# Mutating a minibinder against a CRM domain-containing protein

The target was a CRM domain-containing protein from Gammaproteobacteria.

Target sequence: MPLTNQQIRHLRSLAHHLKPIVMIGEKGVTENLSTELNRALEDHELIKVSIAGADKEERGTITKALCQTSGAQLVQRIGRISVLYRPSQKPQIVIPTRN

Starting binder: SGIRIYIDVDPEDEEGEVIVEDPNGEIEVVEFKEDDSEGLEGLSLEEKRLAIMIRLLRKAAAKYSENDPDERRIRRALLRAADYLEEQLRRRLQ

Predicted complex (target, then binder):
Amino acid sequence: MPLTNQQIRHLRSLAHHLKPIVMIGEKGVTENLSTELNRALEDHELIKVSIAGADKEERGTITKALCQTSGAQLVQRIGRISVLYRPSQKPQIVIPTRN
Amino acid sequence: SGIRIYIDVDPEDEEGEVIVEDPNGEIEVVEFKEDDSEGLEGLSLEEKRLAIMIRLLRKAAAKYSENDPDERRIRRALLRAADYLEEQLRRRLQ
């Protein structure tokens, strides 16, 4: 289900203290990246992805592709950082209920 | 019990956000958008960081009313932080 604005704001506040754990370098999106991304999302649910070597428009395209292939939802984009959220099979992050 | 203010800025891309959490846990998010980026040419990255933070704090303060005591406290905290950073920026530009 799509995140509500309240849920996104909550996730953004949680994400502020996180460090990037998935790095996309000059080689861009690779098969190893997809495996790494899915593992990170299942382990942490809310992650920061750092995208280097691309311009602003390309970083947006890469982020959209990451969301489409992983099923994660975009929580935030600032500069080279994209914050992605995908609940695991047993969600660990408590988010506000839908109203 | 207090007001929490979180700021994230990327001065190279001139992007950022401020997150304000009130004592009741209500969260307000304010973004630095392209319309907010005028006049940053010629600044160093640290000067841009300060300028973006100042503008974000003032933009966020505008979301809170002077007419409600709880909102007034938040508004004034944001403006005081902005004023402090503006003094720091002014000193760097001298």
């Amino acid at each position: 289900m799509p995140l509500t604005n309240q849920q996104i704001r909550h996730l953004r506040s949680l994400a502020h203290h996180l460090k990037p754990i998935v790095m996309i370098g000059e080689k861009g999106v690779t098969e190893n990246l997809s495996t790494e991304l899915n593992r990170a999302l299942e382990d942490h649910e809310l992650i920061k992805v750092s995208i280097a070597g691309a311009d602003k428009e390309e970083r947006g395209t890469i982020t959209k592709a990451l969301c489409q292939t992983s099923g994660a939802q975009l929580v935030q984009r600032i500069g080279r950082i994209s914050v992605l959220y995908r609940p695991s099979q047993k969600p660990q992050i408590v988010i506000p209920t839908r109203n | 019990s207090g007001i929490r203010i979180y700021i994230d800025v990327d001065p190279e891309d001139e992007e950022g956000e401020v997150i304000v959490e009130d004592p009741n846990g209500e969260i307000e998010v304010v973004e630095f958008k392209e319309d907010d980026s005028e006049g940053l040419e010629g600044l160093s990255l640290e000067e841009k960081r300060l300028a973006i933070m100042i503008r974000l704090l003032r933009k966020a303060a505008a979301k809170y009313s002077e007419n409600d005591p709880d909102e007034r406290r938040i508004r004034r905290a944001l403006l005081r932080a902005a004023d402090y950073l503006e003094e720091q920026l002014r000193r760097r530009l001298q």

Every structure and binding effect described here was computed, not measured.

## p.Asp8Thr, p.Glu17Asp and p.Glu31Gln

In the starting binder, Asp8 hydrogen-bonded to target His16, while Glu17 and Glu31 formed salt bridges with target Arg12. Glu17 also contacted target Gln76 and Ile78. In terms of predicted binding, this variant was a large step backward. It had no reliable bound structure, perhaps because shortening one acid and neutralizing another loosened the hold on Arg12.

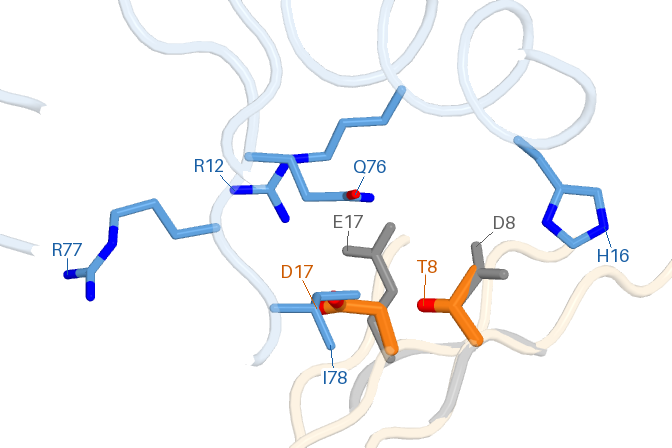
Mutations p.Glu17Asp and p.Asp8Thr overlaid on the starting pose, with old side chains gray, new ones orange, and target residues including Arg12, His16 and Gln76 blue. Only one of the repeated predictions is pictured each time, with dashes for its possible hydrogen bonds; only those that persist from model to model count as bonds in the text.

## p.Glu15Val

Binder Glu15 formed a salt bridge with target Lys56 and a hydrogen bond to the backbone of target Gly79. The variant was predicted to be strongly affinity-lowering. It could not be placed with confidence, probably because a valine side chain can make neither interaction.

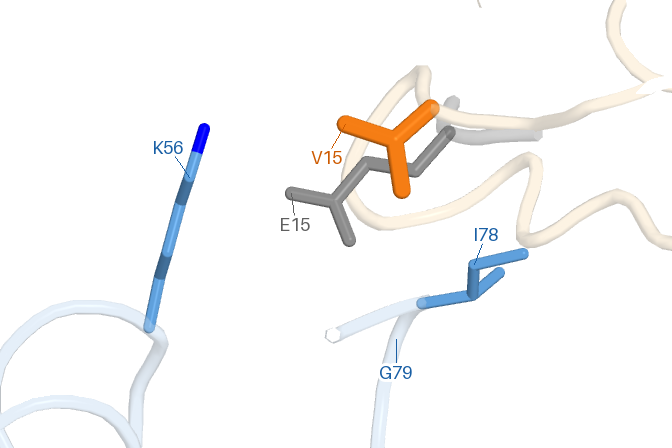
Mutation p.Glu15Val beside target Lys56, Ile78 and Gly79.

## p.Asp8Glu

Asp8, on the binder's first strand, hydrogen-bonded to target His16. Modelled in complex, the variant seemed to bind about as well as the starting design, and it was not kept. The longer acid preserved the bond and reached target Ile78, while binder Ile27 gained contact with target Ser13. These additions apparently counted for little.

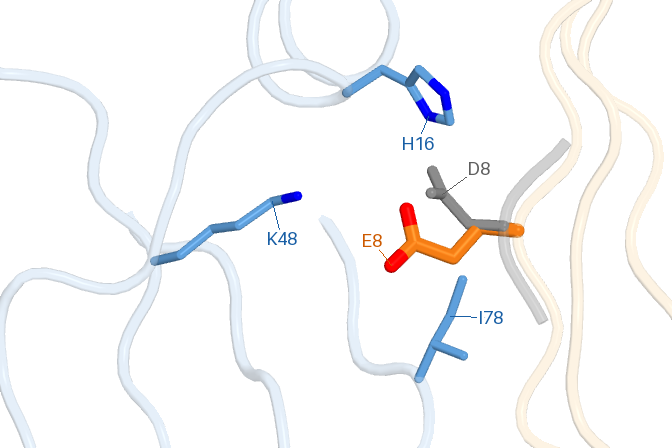
Mutation p.Asp8Glu with target His16, Lys48 and Ile78.

## p.Glu17Gln

Glu17, on the binder's second strand, paired with target Arg12, hydrogen-bonded to target Gln76 and rested against both Gln76 and nearby Ile78. For predicted binding, the mutation was an improvement, and this variant became the best design so far. Glutamine, similar in size but neutral, retained only the Ile78 contact in this model. The contacts do not explain the gain, although an amide may be cheaper to remove from water than a charged acid.

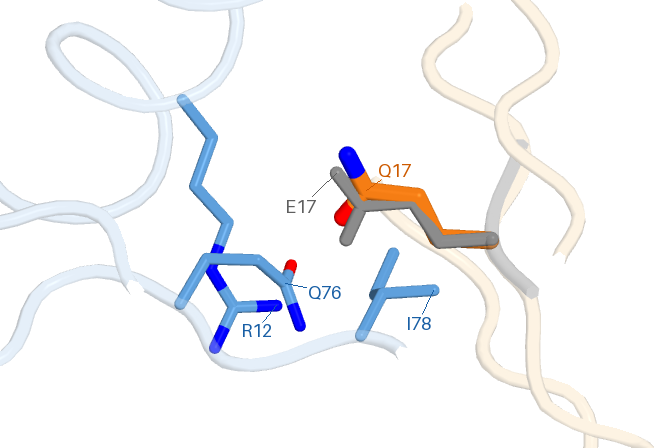
Mutation p.Glu17Gln with target Arg12, Gln76 and Ile78.

## p.Asp10Asn, p.Asp13Pro and p.Val29Asn

Binder Asp10 and Asp13 lay against target Gly79, with Asp13 also forming a salt bridge to target Arg59. Binder Val29 touched target Arg9. The prediction marked this variant as sharply affinity-lowering, and no convincing complex emerged. Proline removed a charge and may have distorted the loop, but its effect cannot be separated from the other two.

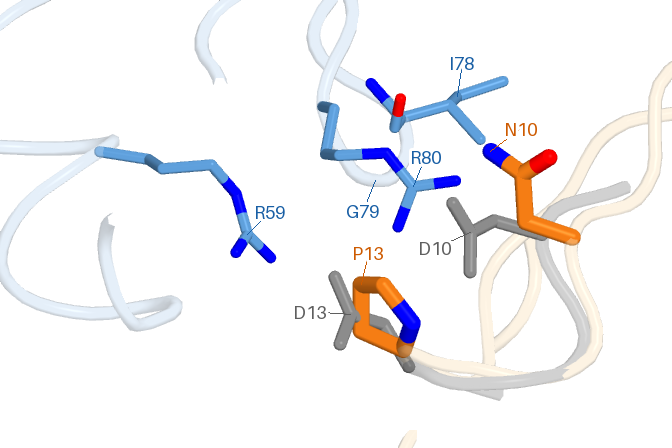
Mutations p.Asp13Pro and p.Asp10Asn overlaid on the earlier pose, near target Arg59 and Gly79.

## p.Glu12Asp, p.Val29Leu and p.Glu31Lys

Binder Glu12 grazed target Arg80 from a loop. On the binder's third strand, Val29 met target Arg9 and Glu31 paired with target Arg12. As modelled, the variant seemed a much weaker binder than the best design so far. Its placement was uncertain, plausibly because lysine put a positive charge where an acid had attracted Arg12.

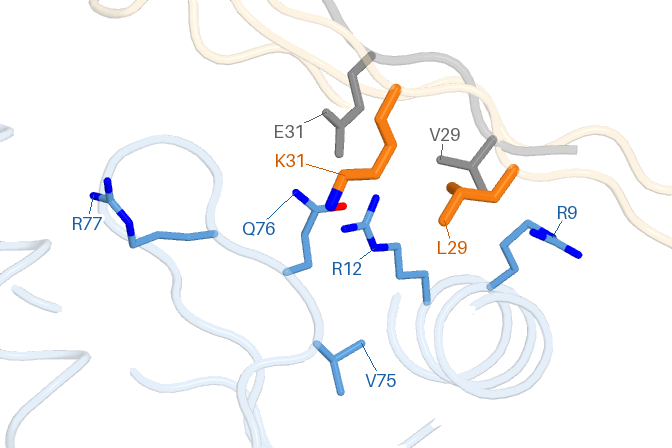
Mutations p.Val29Leu and p.Glu31Lys overlaid on the earlier pose, near target Arg9 and Arg12.

## p.Glu15Leu

Binder Glu15 linked target Lys56 and the target backbone at Gly79. In computed binding, leucine was a major setback from the best design so far, with no dependable pose. It is larger than valine yet fared similarly, suggesting that what both lacked was the carboxylate.

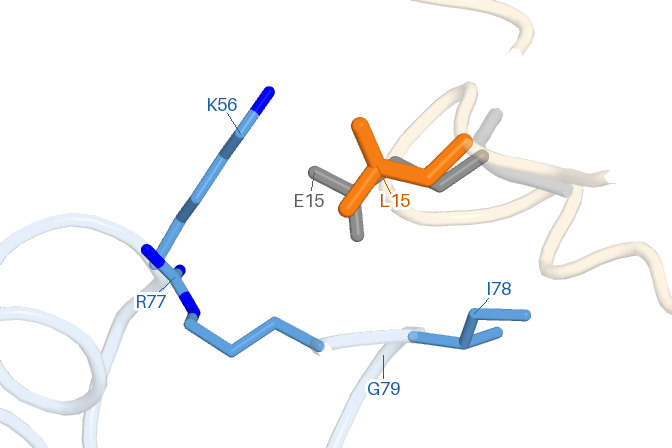
Mutation p.Glu15Leu beside target Lys56 and Gly79.

## p.Glu15Ile and p.Gln17Arg

Binder Glu15 held target Lys56 and Gly79, and binder Gln17 leaned on target Ile78. This variant was predicted to lower affinity greatly, and its bound position was unresolved. Losing Glu15 was probably enough, given the earlier single mutations, though the new arginine may also have repelled target Arg12.

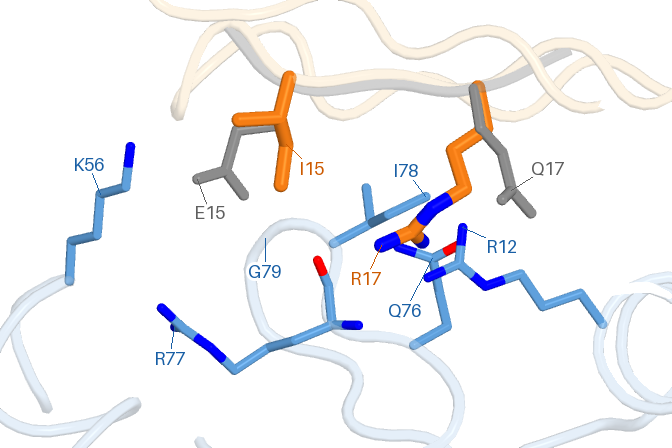
Mutations p.Gln17Arg and p.Glu15Ile overlaid on the earlier pose, near target Arg12, Lys56 and Ile78.

## p.Asp10Gly, p.Asp13Gly and p.Glu31Val

Binder Asp10 touched target Gly79, while binder Asp13 and Glu31 paired with target Arg59 and Arg12, respectively. In the model, the variant appeared to bind far more weakly, without a trustworthy pose. Both salt-bridging acids were gone, and the glycines may also have made the chain too flexible.

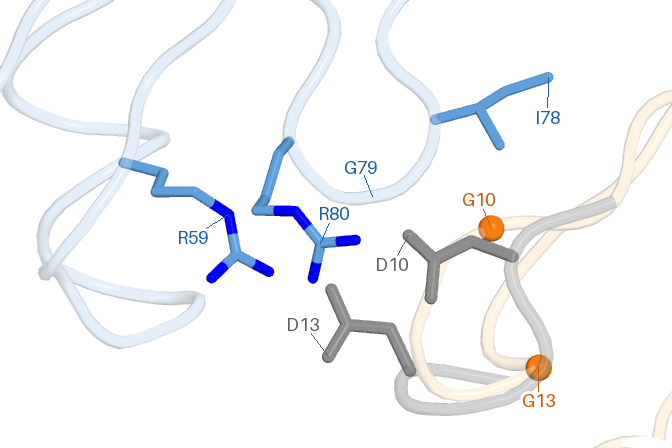
Mutations p.Asp13Gly and p.Asp10Gly overlaid on the earlier pose, near target Arg59 and Gly79.

## p.Asp13Ile, p.Gln17Met and p.Ile27Met

Binder Asp13 paired with target Arg59, and binder Gln17 touched target Ile78. Binder Ile27 met target Arg9 through packing and a backbone hydrogen bond. Predicted binding fell far below that of the best design so far, and the complex was poorly defined. Losing the Arg59 salt bridge was one possible cause, but no mutation was tested alone.

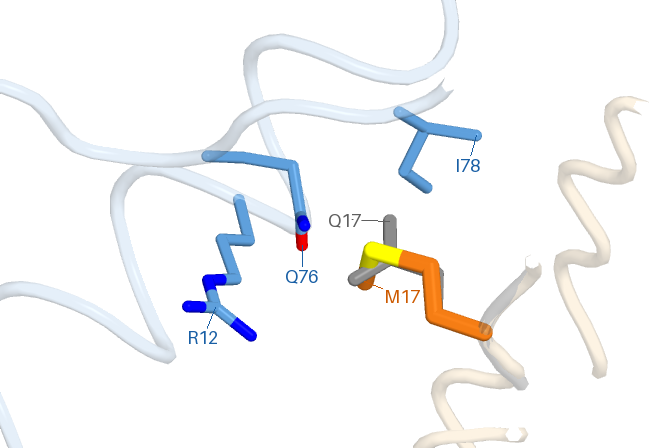
Mutation p.Gln17Met overlaid on the earlier pose, near target Arg12, Gln76 and Ile78.

## p.Gln17Met and p.Glu31Ile

Binder Gln17 sat against target Ile78, and binder Glu31 offset the charge of target Arg12. The variant was computed to be severely affinity-lowering. No clear binding arrangement was found, possibly because two hydrophobic replacements left Arg12 short of polar partners.

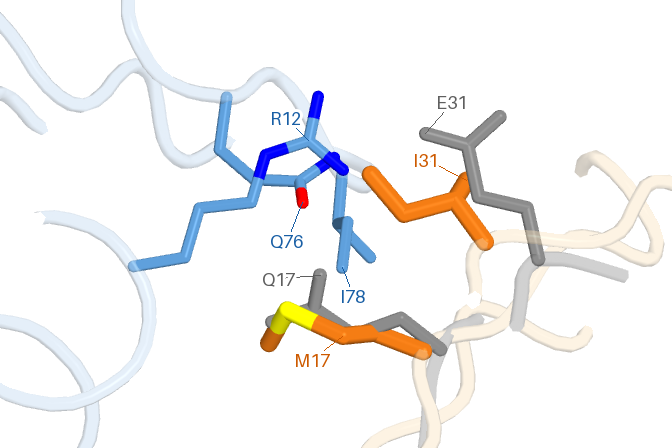
Mutations p.Gln17Met and p.Glu31Ile overlaid on the earlier pose, near target Arg12, Gln76 and Ile78.

## p.Asp10Phe and p.Ile27Trp

Binder Asp10 rested on target Gly79, and binder Ile27 on target Arg9. Modelled with the target, the variant seemed no different in binding from the best design so far, and it was set aside. Phenylalanine covered target Ile78 through Ile81. Tryptophan kept the backbone bond to Arg9 and spread onto target Arg12 and Ser13. However, binder Ile19 exchanged those two partners for target His16, and binder Val29 lost Arg9, so gains and losses may have cancelled.

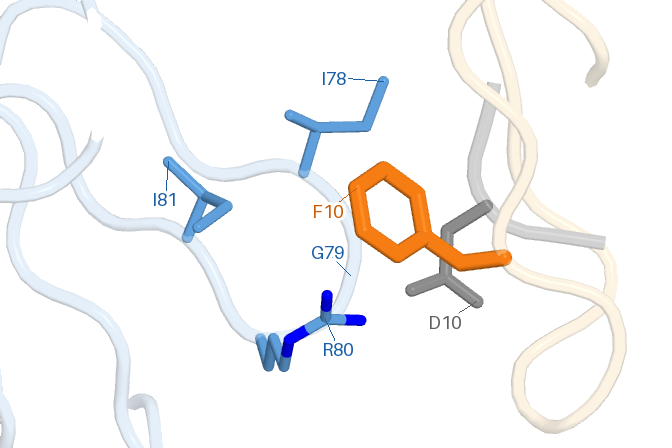
Mutation p.Asp10Phe with target Ile78, Gly79, Arg80 and Ile81.

## p.Tyr6Leu and p.Ile27Val

Binder Tyr6 lay against target His16 and His17, and binder Ile27 against target Arg9. In terms of predicted binding, the pair was a step forward, and both joined Gln17 in the best design so far. Leucine touched only His16, while valine preserved the packing and backbone bond with Arg9. Binder Glu21 gained a hydrogen bond to target Ser13. Smaller side chains may have let the sheet settle against the target helix, though neither mutation can take sole credit.

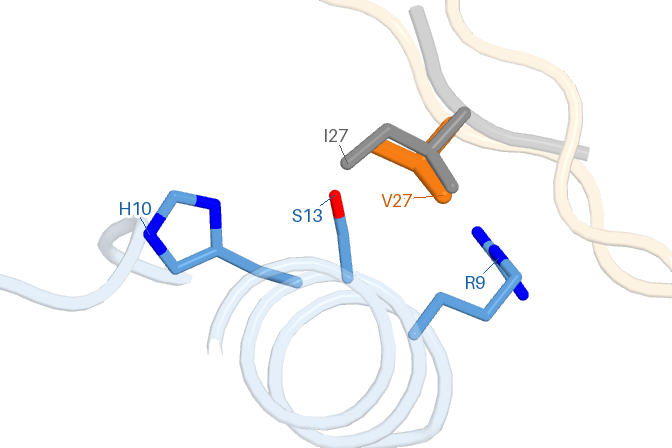
Mutation p.Ile27Val with target Arg9, His10 and Ser13.

## p.Ile19Thr

Ile19, on the binder's second strand, nestled against target Arg12 and Ser13. The variant was classed by the prediction as strongly affinity-lowering and lacked a credible pose. Threonine is branched like isoleucine but smaller and polar, so this spot probably needed nonpolar bulk against the helix.

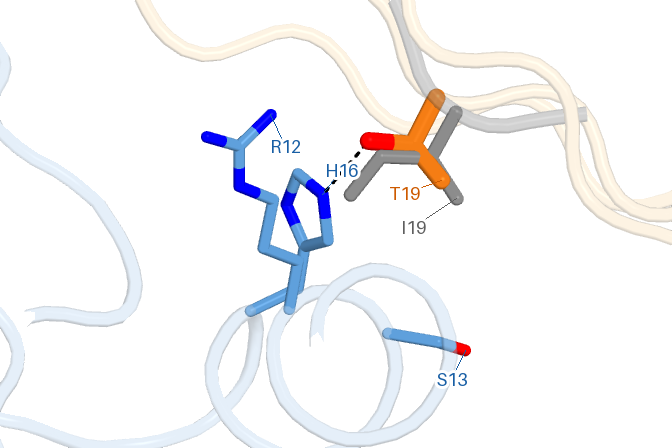
Mutation p.Ile19Thr with target Arg12, Ser13 and His16.

## p.Gln17Glu, p.Val27Ile and p.Ser37Thr

In the best design so far, Gln17 now hydrogen-bonded to target Arg12 and Gln76 besides touching target Ile78. Binder Val27 met target Arg9, and binder Ser37 had no consistent target partner. The modelled variant seemed a weaker binder and was dropped. Glu17 recovered its salt bridge, Ile27 kept the Arg9 contacts and Thr37 found no steady partner, but binder Glu21 lost its bond to target Ser13. That loss may have contributed, and the result agreed with the earlier preference for Gln17.

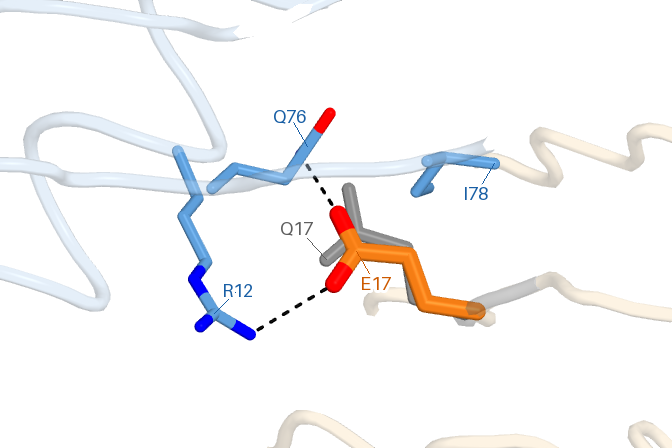
Mutation p.Gln17Glu with target Arg12, Gln76 and Ile78.

## p.Asp8Tyr and p.Ile19Leu

Binder Asp8 hydrogen-bonded to target His16, and binder Ile19 pressed on target Arg12 and Ser13. For expected binding, this was a long step back from the best design so far, leaving no reliable complex. Tyrosine may have crowded His16, or leucine's different branching may have fitted the helix poorly.

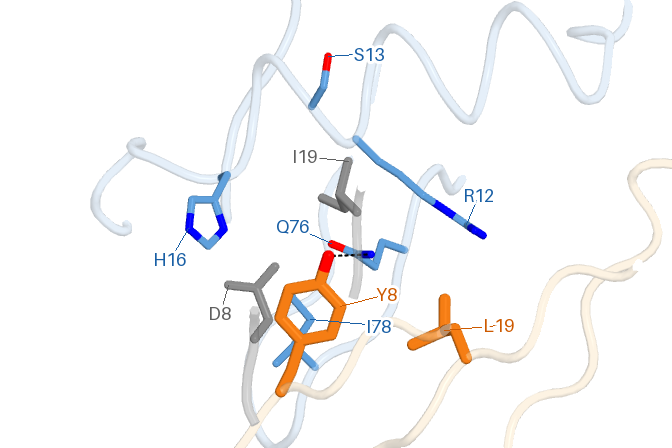
Mutations p.Asp8Tyr and p.Ile19Leu near target Arg12, Ser13 and His16.

## p.Ile7Val, p.Asp10Glu and p.Glu12Arg

Binder Ile7 only brushed target His16, binder Asp10 touched target Gly79, and binder Glu12 had no lasting target contact. The variant was predicted to be affinity-enhancing and became the best design so far. Each new residue had the same contacts as its predecessor, leaving the gain unexplained and unassignable to any one mutation.

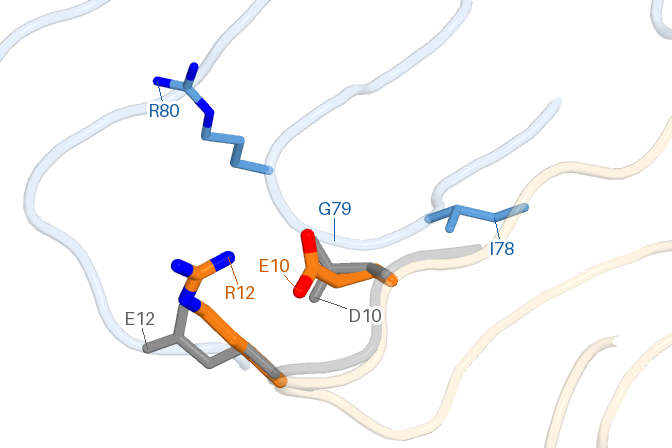
Mutations p.Asp10Glu and p.Glu12Arg with target Ile78, Gly79 and Arg80.

## p.Asp13Trp, p.Ile19Ser and p.Val27Tyr

Binder Asp13 paired with target Arg59, while binder Ile19 and Val27 together covered target Arg9, Arg12 and Ser13. Once modelled, the variant seemed a far weaker binder and could not be positioned reliably. Tryptophan had been accommodated at binder position 27, so losing the salt bridge and the Ile19 packing seemed likelier causes than tyrosine's size.

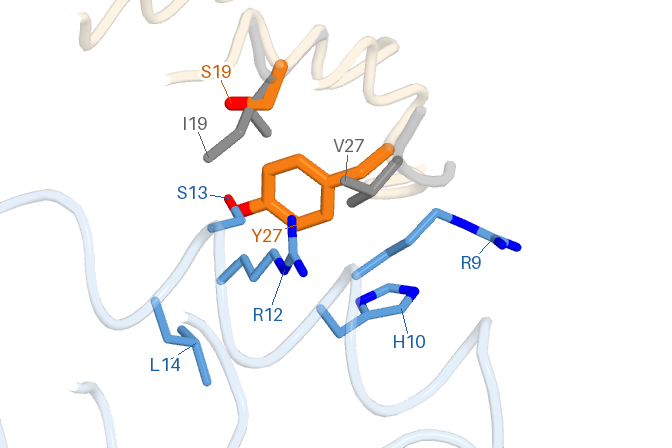
Mutations p.Val27Tyr and p.Ile19Ser overlaid on the earlier pose, near target Arg9, Arg12 and Ser13.

## The resulting design

The best design overall carried p.Tyr6Leu, p.Ile7Val, p.Asp10Glu, p.Glu12Arg, p.Glu17Gln and p.Ile27Val. It was predicted to bind far better than the starting design, with a confidently modelled interface.

Final binder: SGIRILVDVEPRDEEGQVIVEDPNGEVEVVEFKEDDSEGLEGLSLEEKRLAIMIRLLRKAAAKYSENDPDERRIRRALLRAADYLEEQLRRRLQ

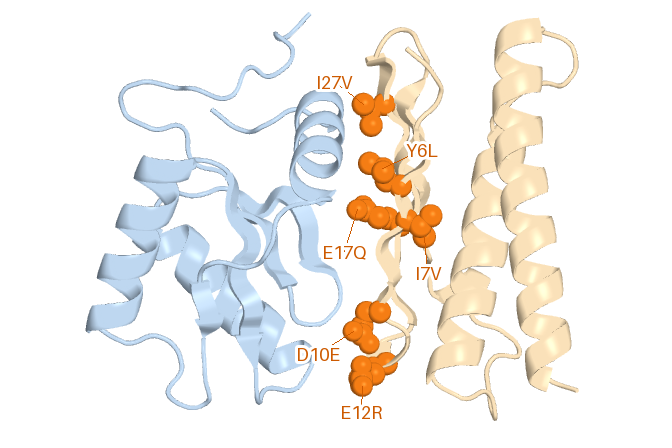
The whole final complex, with the target pale blue, the binder pale orange and side chains that differ from the start as orange spheres.

## What the predictions favor

The predictions favor binder strands and a loop that present acids to the target's basic residues: Glu15 to target Lys56 and the Gly79 backbone, Asp13 to target Arg59, and Glu31 to target Arg12. The evidence is clearest for Glu15, since the other two were only changed alongside other residues. At binder position 17, however, neutral glutamine is preferred to glutamate beside target Arg12, Gln76 and Ile78.

Against the target helix, the models favor modest hydrophobic side chains: Ile19 on target Arg12 and Ser13, Val27 and Val29 on target Arg9, and Leu6 on target His16. Only Ile19 was probed alone. Hydrogen bonds from binder Glu21 to target Ser13, and from either acid at binder position 8 to His16, complete this face. Binder position 10, beside target Gly79, appears more tolerant.

The predictions argue against hydrophobic replacements for Glu15, small polar residues in place of Ile19, and combinations that remove Asp13 or Glu31. Large aromatics at binder positions 10 and 27 together brought no predicted benefit, so a new contact is best judged alongside whatever it displaces.